Designing a minibinder against bacterial DnaK, change by change

Target, from the bacterial molecular chaperone DnaK: MPEASILATCHQRLQDELVQTHNAIAQAEASCGVVELDQSSVGRVSRIDAMQQQALGKATQARLIQRLRKLTAAINRLEANTYGECCDCGADIEAPRLNADPATPFCAECAAERER

Starting binder, 63 residues: SDEKKARGIERVAPIFARLAEKMVEKNPGVSPDEIRASWARTFELLIPDALANADNYGLFDNQ

Folding the sequences together gives this model.
């Protein structure tokens, strides 16, 4: 279990990133939502370009939603006093991993297993 | 089960509510209802995926 001062710092970092992720999701929705299939100023080629921009917006949103889940789960672990424990095996997550990303849910071994 | 996932989602709802209220306080020139609705929409993005997919990064652990 990390020290209380470290936990408070991680809590603040996670909340700040959750706010940033929320803001980015709103921006990604705006990008996805500006795609119109009418052709008031440009022809059929513009419609294809608009569909490509919509697809990029959807991919960005999906990535942000995944980050949203990870951040929310990490904050929940802080508030439940289980932060720093690998969600798969229960072992302590390596300090360098938590320092690099405070939302990290798995130790190095379990993370590698999941990637196979 | 859907019941277990629903309880996990309820457990994290206060996180979003607290952040929404913090943003209301920080942005006195913006409608509180608009800020709260925006954060509610973000929270709702968790519901379909959490109910449909297993990878919740421990969201339902310690239930």
């Amino acid at each position: 279990m990390p020290e209380a001062s470290i936990l408070a710092t991680c809590h603040q970092r996670l909340q700040d990133e959750l706010v940033q992720t929320h803001n980015a999701i709103a921006q990604a929705e705006a990008s996805c939502g500006v795609v119109e299939l009418d052709q008031s100023s440009v022809g059929r080629v513009s419609r294809i370009d608009a569909m490509q921009q919509q697809a990029l917006g959807k991919a960005t949103q999906a990535r942000l939603i995944q980050r949203l889940r990870k951040l929310t789960a990490a904050i929940n672990r802080l508030e439940a006093n289980t932060y720093g424990e690998c969600c798969d095996c229960g072992a302590d997550i390596e300090a360098p991993r938590l320092n690099a990303d405070p939302a990290t849910p798995f130790c190095a071994e379990c993370a590698a297993e999941r990637e196979r | 089960s859907d019941e277990k996932k629903a309880r996990g989602i309820e457990r994290v709802a206060p996180i979003f509510a607290r952040l929404a209220e913090k943003m209301v306080e920080k942005n006195p020139g913006v409608s509180p209802d608009e800020i709260r609705a925006s954060w509610a929409r973000t929270f709702e993005l968790l519901i379909p995926d959490a109910l449909a997919n297993a990878d919740n990064y421990g969201l339902f652990d310690n239930q």

The site is mostly helical. One stretch of the target runs from Gln15 to Glu29 and another from Gln61 to Ala80, with Pro105, Phe106 and Arg114 alongside. The binder meets it with two helices and a trailing loop. All structures and binding changes here are computed predictions, unconfirmed by measurement. Each trial changes binder residues in the incumbent, the best design so far.

Trial 1 is Glu10→Ala, at a first-helix position with no steady target contact. The change is predicted to help binding and is kept. Ala10 makes no contact either, but binder Arg41 gains a salt bridge to target Glu29, while two packing contacts elsewhere lapse. Alanine favors helices, so the benefit may be indirect.

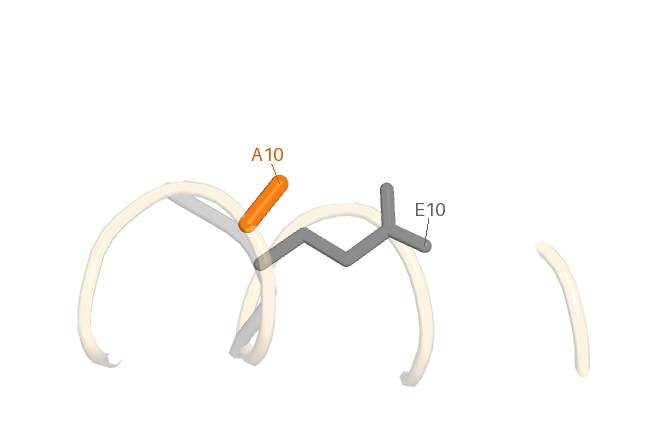
Glu10→Ala, with no target residue near enough to draw; close-ups show old side chains in gray, new ones in orange and target residues in blue. Each close-up shows one of several predicted models, with close polar atoms joined by dashes; the text follows the consensus of the predictions, so the two can differ.

Trial 2 is Met23→Gln, where the first-helix methionine packs against target Val19. Modelled binding is weaker than the incumbent's. Gln23 still reaches that valine, but binder Asp49 and Asn53 lose packing on target Ile65 and Arg69. The local contact does not explain the drop.

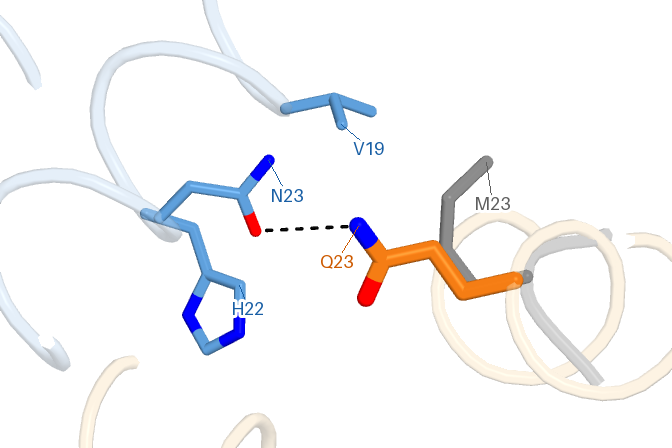
Met23→Gln beside target Val19, His22 and Asn23.

Trial 3 is Trp39→Tyr in the second helix. The tryptophan packs on target Val19 and His22 and hydrogen-bonds to the histidine. Predicted affinity goes down. Tyr39 retains only the packing on His22, suggesting that the larger indole is needed to span both residues and place the hydrogen bond.

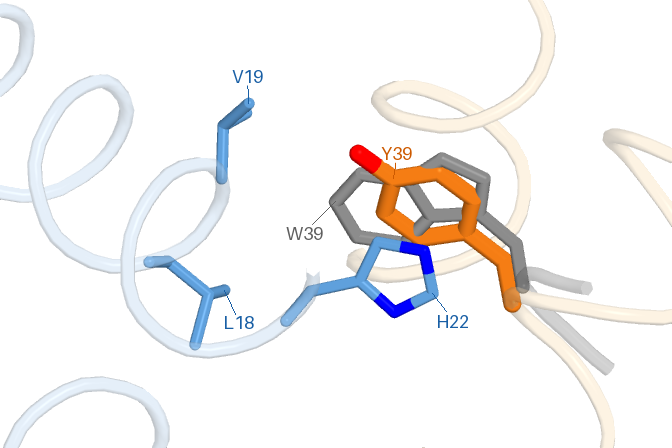
Trp39→Tyr with target Leu18, Val19 and His22.

Trial 4 is Pro48→Ala/Asp49→Ser, both in the second helix. Pro48 has no steady contact, while Asp49 packs on target Ile65 and salt-bridges to target Arg69. Put simply, this binder is expected to stick more tightly, and it becomes the incumbent. Ser49 hydrogen-bonds to Arg69, Ala48 stays out of contact, and binder Phe16 and Trp39 gain packing on target Leu18. Removing a proline may let the helix seat better, though neither change is tested alone.

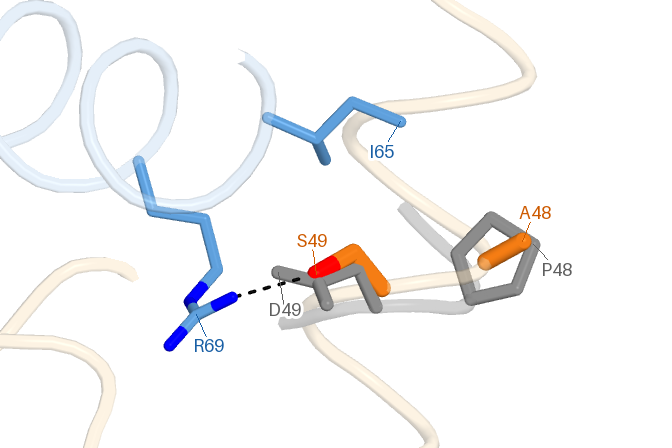
Pro48→Ala/Asp49→Ser near target Ile65 and Arg69.

Trial 5 is Phe16→Tyr/Arg18→Lys/Trp39→Lys. In the first helix, Phe16 packs on target Leu18 and Leu68, and Arg18 salt-bridges to target Glu79. Trp39 covers target Leu18, Val19 and His22. The combination is predicted to hurt binding badly. The pose shifts, Tyr16 trades its packing for a hydrogen bond to target Thr72, Lys18 loses the bridge, and Lys39 only grazes His22. Lost hydrophobic burial is a likely cause, but the blame cannot be apportioned.

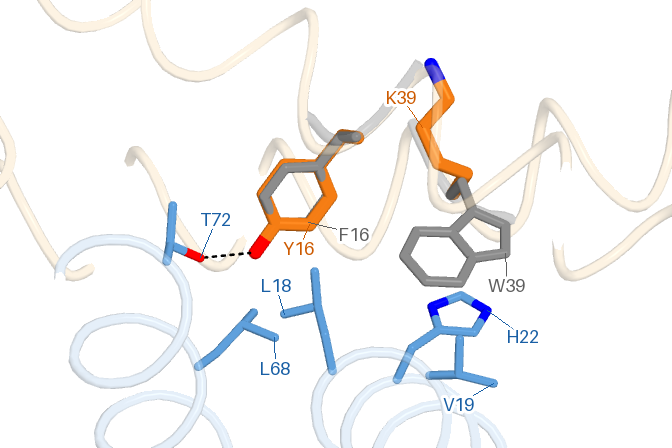
Phe16→Tyr and Trp39→Lys with target Leu18, Val19, His22, Leu68 and Thr72.

Trial 6 is Val12→Pro/Tyr57→Lys. First-helix Val12 rests on target Thr72. From the loop, Tyr57 packs on target Arg69, Lys70, Pro105 and Phe106, hydrogen-bonds to Gln66, and makes a backbone hydrogen bond with Arg77. Computed binding falls far below the incumbent's. Pro12 still touches Thr72, but Lys57 holds nothing steadily. Lysine probably suits this basic, ring-accommodating patch poorly, and proline may also strain the helix.

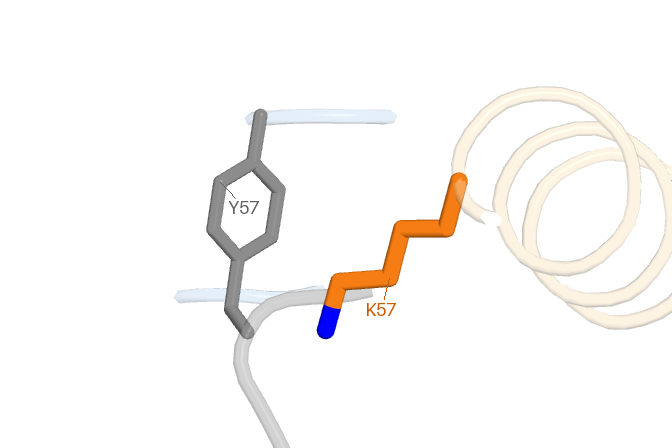
Tyr57→Lys, with the old binder laid onto the new pose and no target residue near enough to draw.

Trial 7 is Arg11→Ala/Asn53→Met. First-helix Arg11 brushes target Asn76, and loop residue Asn53 packs on target Arg69. Predicted affinity is about flat, so the incumbent stays. Ala11 loses the contact, while Met53 keeps the packing. Neither original side chain seems essential.

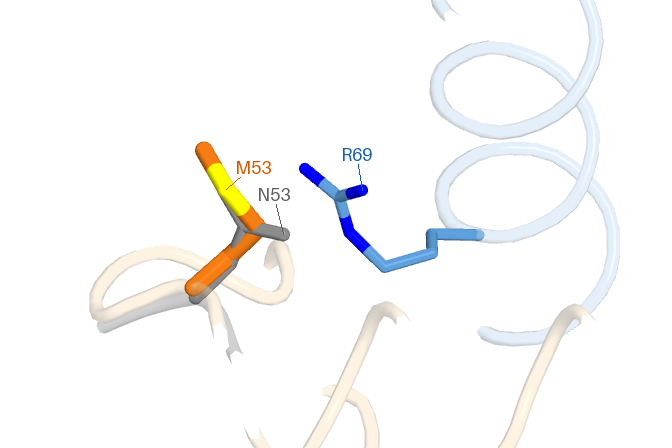
Asn53→Met against target Arg69.

Trial 8 is Leu45→Asp, where the second-helix leucine packs on target Ile65. In plain terms, the binder is expected to hold far less tightly. No reliable pose emerges, so there are no new contacts to read. The likely cost is stripping water from a carboxylate to set it against a hydrophobic side chain.

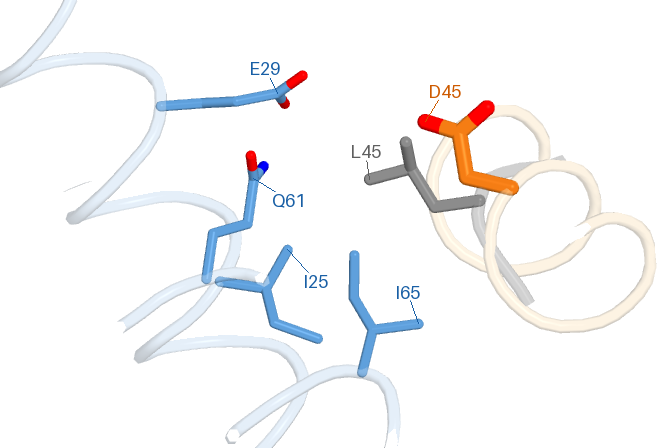
Leu45→Asp, laid onto the earlier design's pose, with target Ile25, Glu29, Gln61 and Ile65.

Trial 9 is Leu19→Met/Ser31→Asp/Ser49→Asp. First-helix Leu19 packs on target Gln15 and Leu18, loop residue Ser31 has no steady contact, and Ser49 hydrogen-bonds to target Arg69. The set is predicted to be roughly neutral and is dropped. Met19 keeps only Gln15, Asp31 adds no contact, and Asp49 regains its salt bridge and packing. This hints that trial 4 owed more to Ala48 than to Ser49, although offsetting effects are possible.

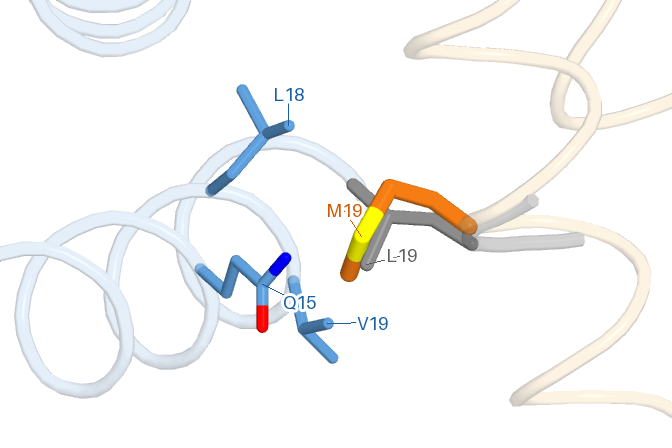
Leu19→Met with target Gln15, Leu18 and Val19.

Trial 10 is Val12→Ala/Pro14→Glu/Asp55→Glu. Val12 sits on target Thr72, and first-helix Pro14 has no steady contact. Loop residue Asp55 salt-bridges to target Arg114 and makes a backbone hydrogen bond with target Arg69. Modelled binding beats the incumbent's, and all three changes carry forward. Ala12 only skims Thr72, Glu14 makes no contact, and Glu55 keeps both interactions. The contacts do not explain the gain, though losing another helical proline could.

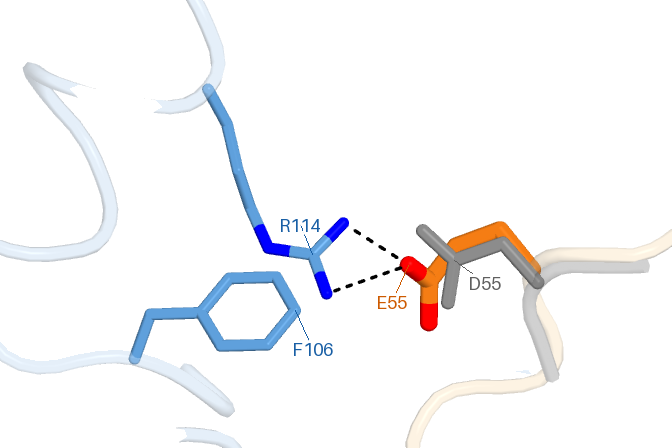
Asp55→Glu with target Phe106 and Arg114.

Trial 11 is Lys22→Arg, where the first-helix lysine hydrogen-bonds to target Gln15. Expected affinity holds about level, and Lys22 stays. Arg22 makes only glancing contact, so that hydrogen bond probably contributes little.

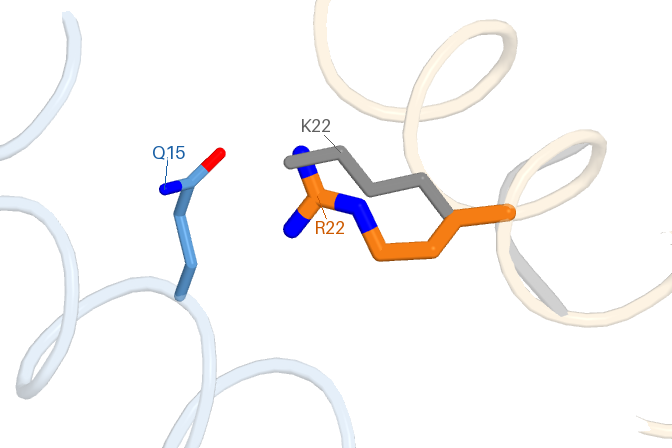
Lys22→Arg beside target Gln15.

Trial 12 tries Met23→Gln on the current incumbent, where the methionine still packs on target Val19. This time the binder is predicted to stick about as before, and Met23 stays. Gln23 again keeps the contact, now without losses elsewhere. The penalty in trial 2 therefore seems to depend on the surrounding sequence.

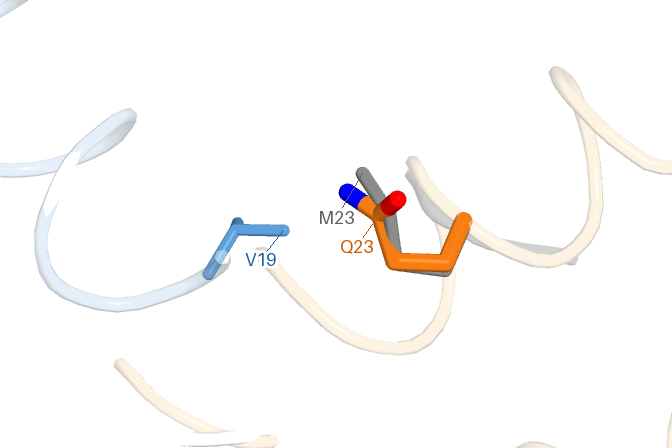
Met23→Gln against target Val19.

Trial 13 is Arg11→Asn/Ala12→Tyr/Ile15→Arg, all in the first helix. Arg11 and Ala12 lightly touch target Asn76 and Thr72 respectively, and Ile15 packs on target Ile75. The changes are computed to be about neutral and are not kept. Asn11 makes no contact, Tyr12 packs on Thr72 and Asn76, and Arg15 bridges to target Glu79. Binder Arg18 loses its own bridge to that glutamate, and binder Phe16 and Leu19 shed some packing, so gains and losses plausibly cancel.

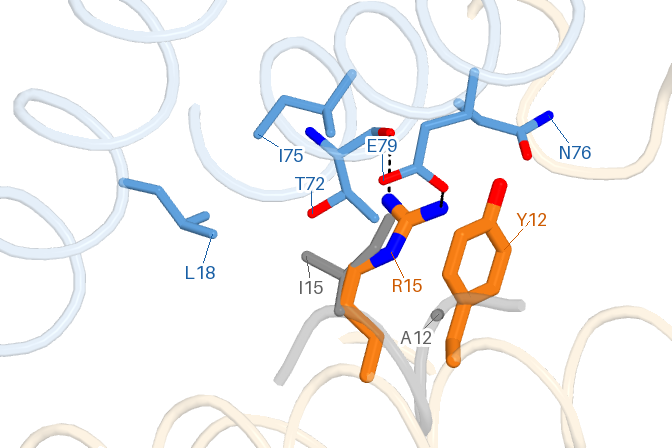
Ala12→Tyr and Ile15→Arg with target Thr72, Ile75, Asn76 and Glu79.

Trial 14 is Phe16→Arg, replacing the ring that packs on target Leu18 and Leu68. Predicted binding is far weaker than the incumbent's. Arg16 finds no steady partner, and binder Thr42 and Leu46 lose packing on target Leu68 and Thr72 respectively. The phenylalanine probably fills a hydrophobic hollow that cannot satisfy a charge, which also fits trial 5.

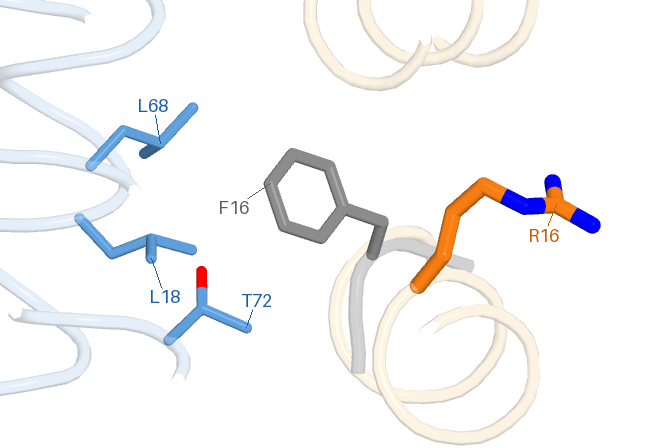
Phe16→Arg with target Leu18, Leu68 and Thr72.

Trial 15 is Leu46→Phe/Glu55→Asp/Tyr57→Trp. Second-helix Leu46 packs on target Leu68, Arg69 and Thr72, Glu55 holds target Arg69 and Arg114, and Tyr57 lies among target Gln66, Arg69, Lys70, Arg77, Pro105 and Phe106. Computed affinity barely moves, so the incumbent stands. Phe46 loses Leu68, and Asp55 keeps both interactions. Trp57 gives up the Gln66 hydrogen bond but retains the rest and adds target Ala73. Position 57 appears to need an aromatic ring more than a hydroxyl.

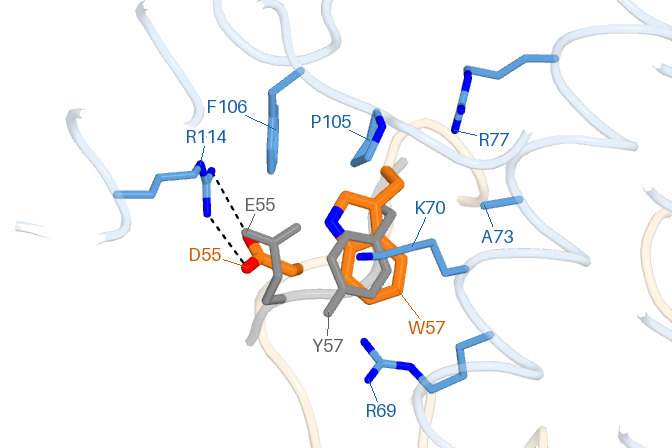
Glu55→Asp and Tyr57→Trp with target Arg69, Lys70, Ala73, Pro105, Phe106 and Arg114.

Trial 16 is Ile15→Thr/Lys22→Asn/Leu59→Ile. Ile15 packs on target Ile75, Lys22 hydrogen-bonds to target Gln15, and loop residue Leu59 covers target Thr72 and Ala73. The binder is expected to stick much as before, and the set is dropped. Thr15 and Ile59 preserve the packing, and the Ile59 backbone adds a hydrogen bond to target Asn76. Asn22 loses Gln15, but binder Arg18 picks it up, perhaps compensating.

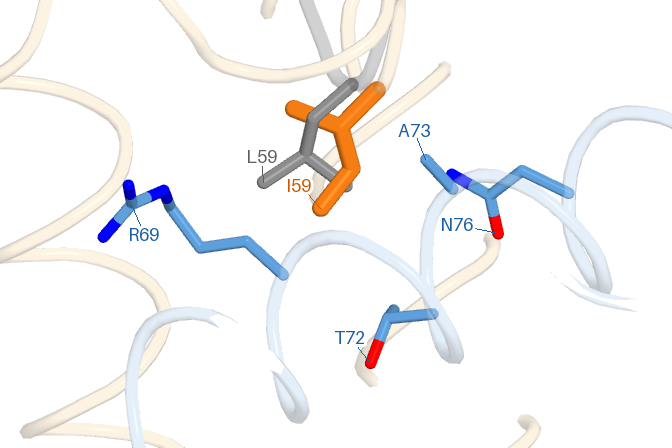
Leu59→Ile with target Arg69, Thr72, Ala73 and Asn76.

Trial 17 is Asn53→Glu, where the asparagine packs on target Arg69. The change is predicted to be about neutral and is not kept. Glu53 packs there too, without forming a salt bridge. As with methionine in trial 7, the side chain's identity seems to matter little.

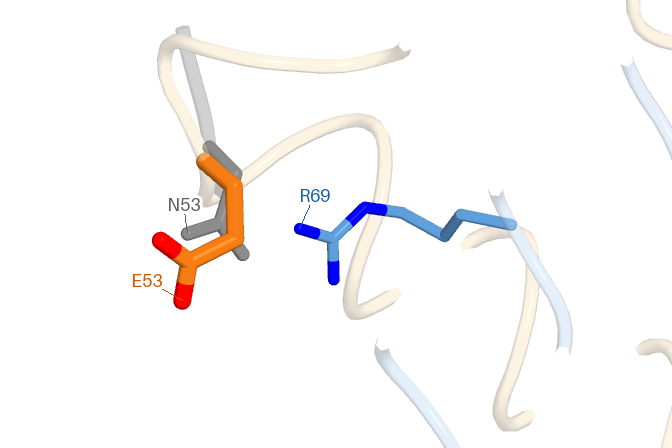
Asn53→Glu against target Arg69.

The best design comes from trial 10 and carries Glu10→Ala/Val12→Ala/Pro14→Glu/Pro48→Ala/Asp49→Ser/Asp55→Glu. It is predicted to bind far better than the start, with a confidently modelled interface.

Final binder: SDEKKARGIARAAEIFARLAEKMVEKNPGVSPDEIRASWARTFELLIASALANAENYGLFDNQ

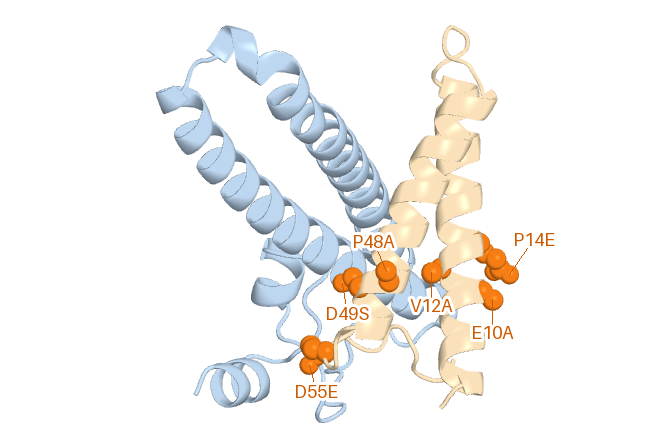
The final complex, with the target in pale blue, the binder in pale orange and side chains that differ from the start as orange spheres.

For this target, the predictions favor a hydrophobic center. Binder Phe16 sits against target Leu18 and Leu68, Trp39 spans target Val19 and His22, and Leu45 rests on target Ile65. Binder position 46 appears to accept leucine or phenylalanine, and position 57 tyrosine or tryptophan beside target Pro105 and Phe106.

Around that center, the favored design pairs binder Arg18 with target Glu79, binder Arg41 with target Glu29, and an acid at binder position 55 with target Arg114, though no trial isolates these bridges. Binder positions 11, 15, 22 and 53 look tolerant. The predictions argue against a charge at 16 or 45, a smaller ring at 39 and, on evidence from combined changes only, lysine at 39 or 57 and proline within either helix.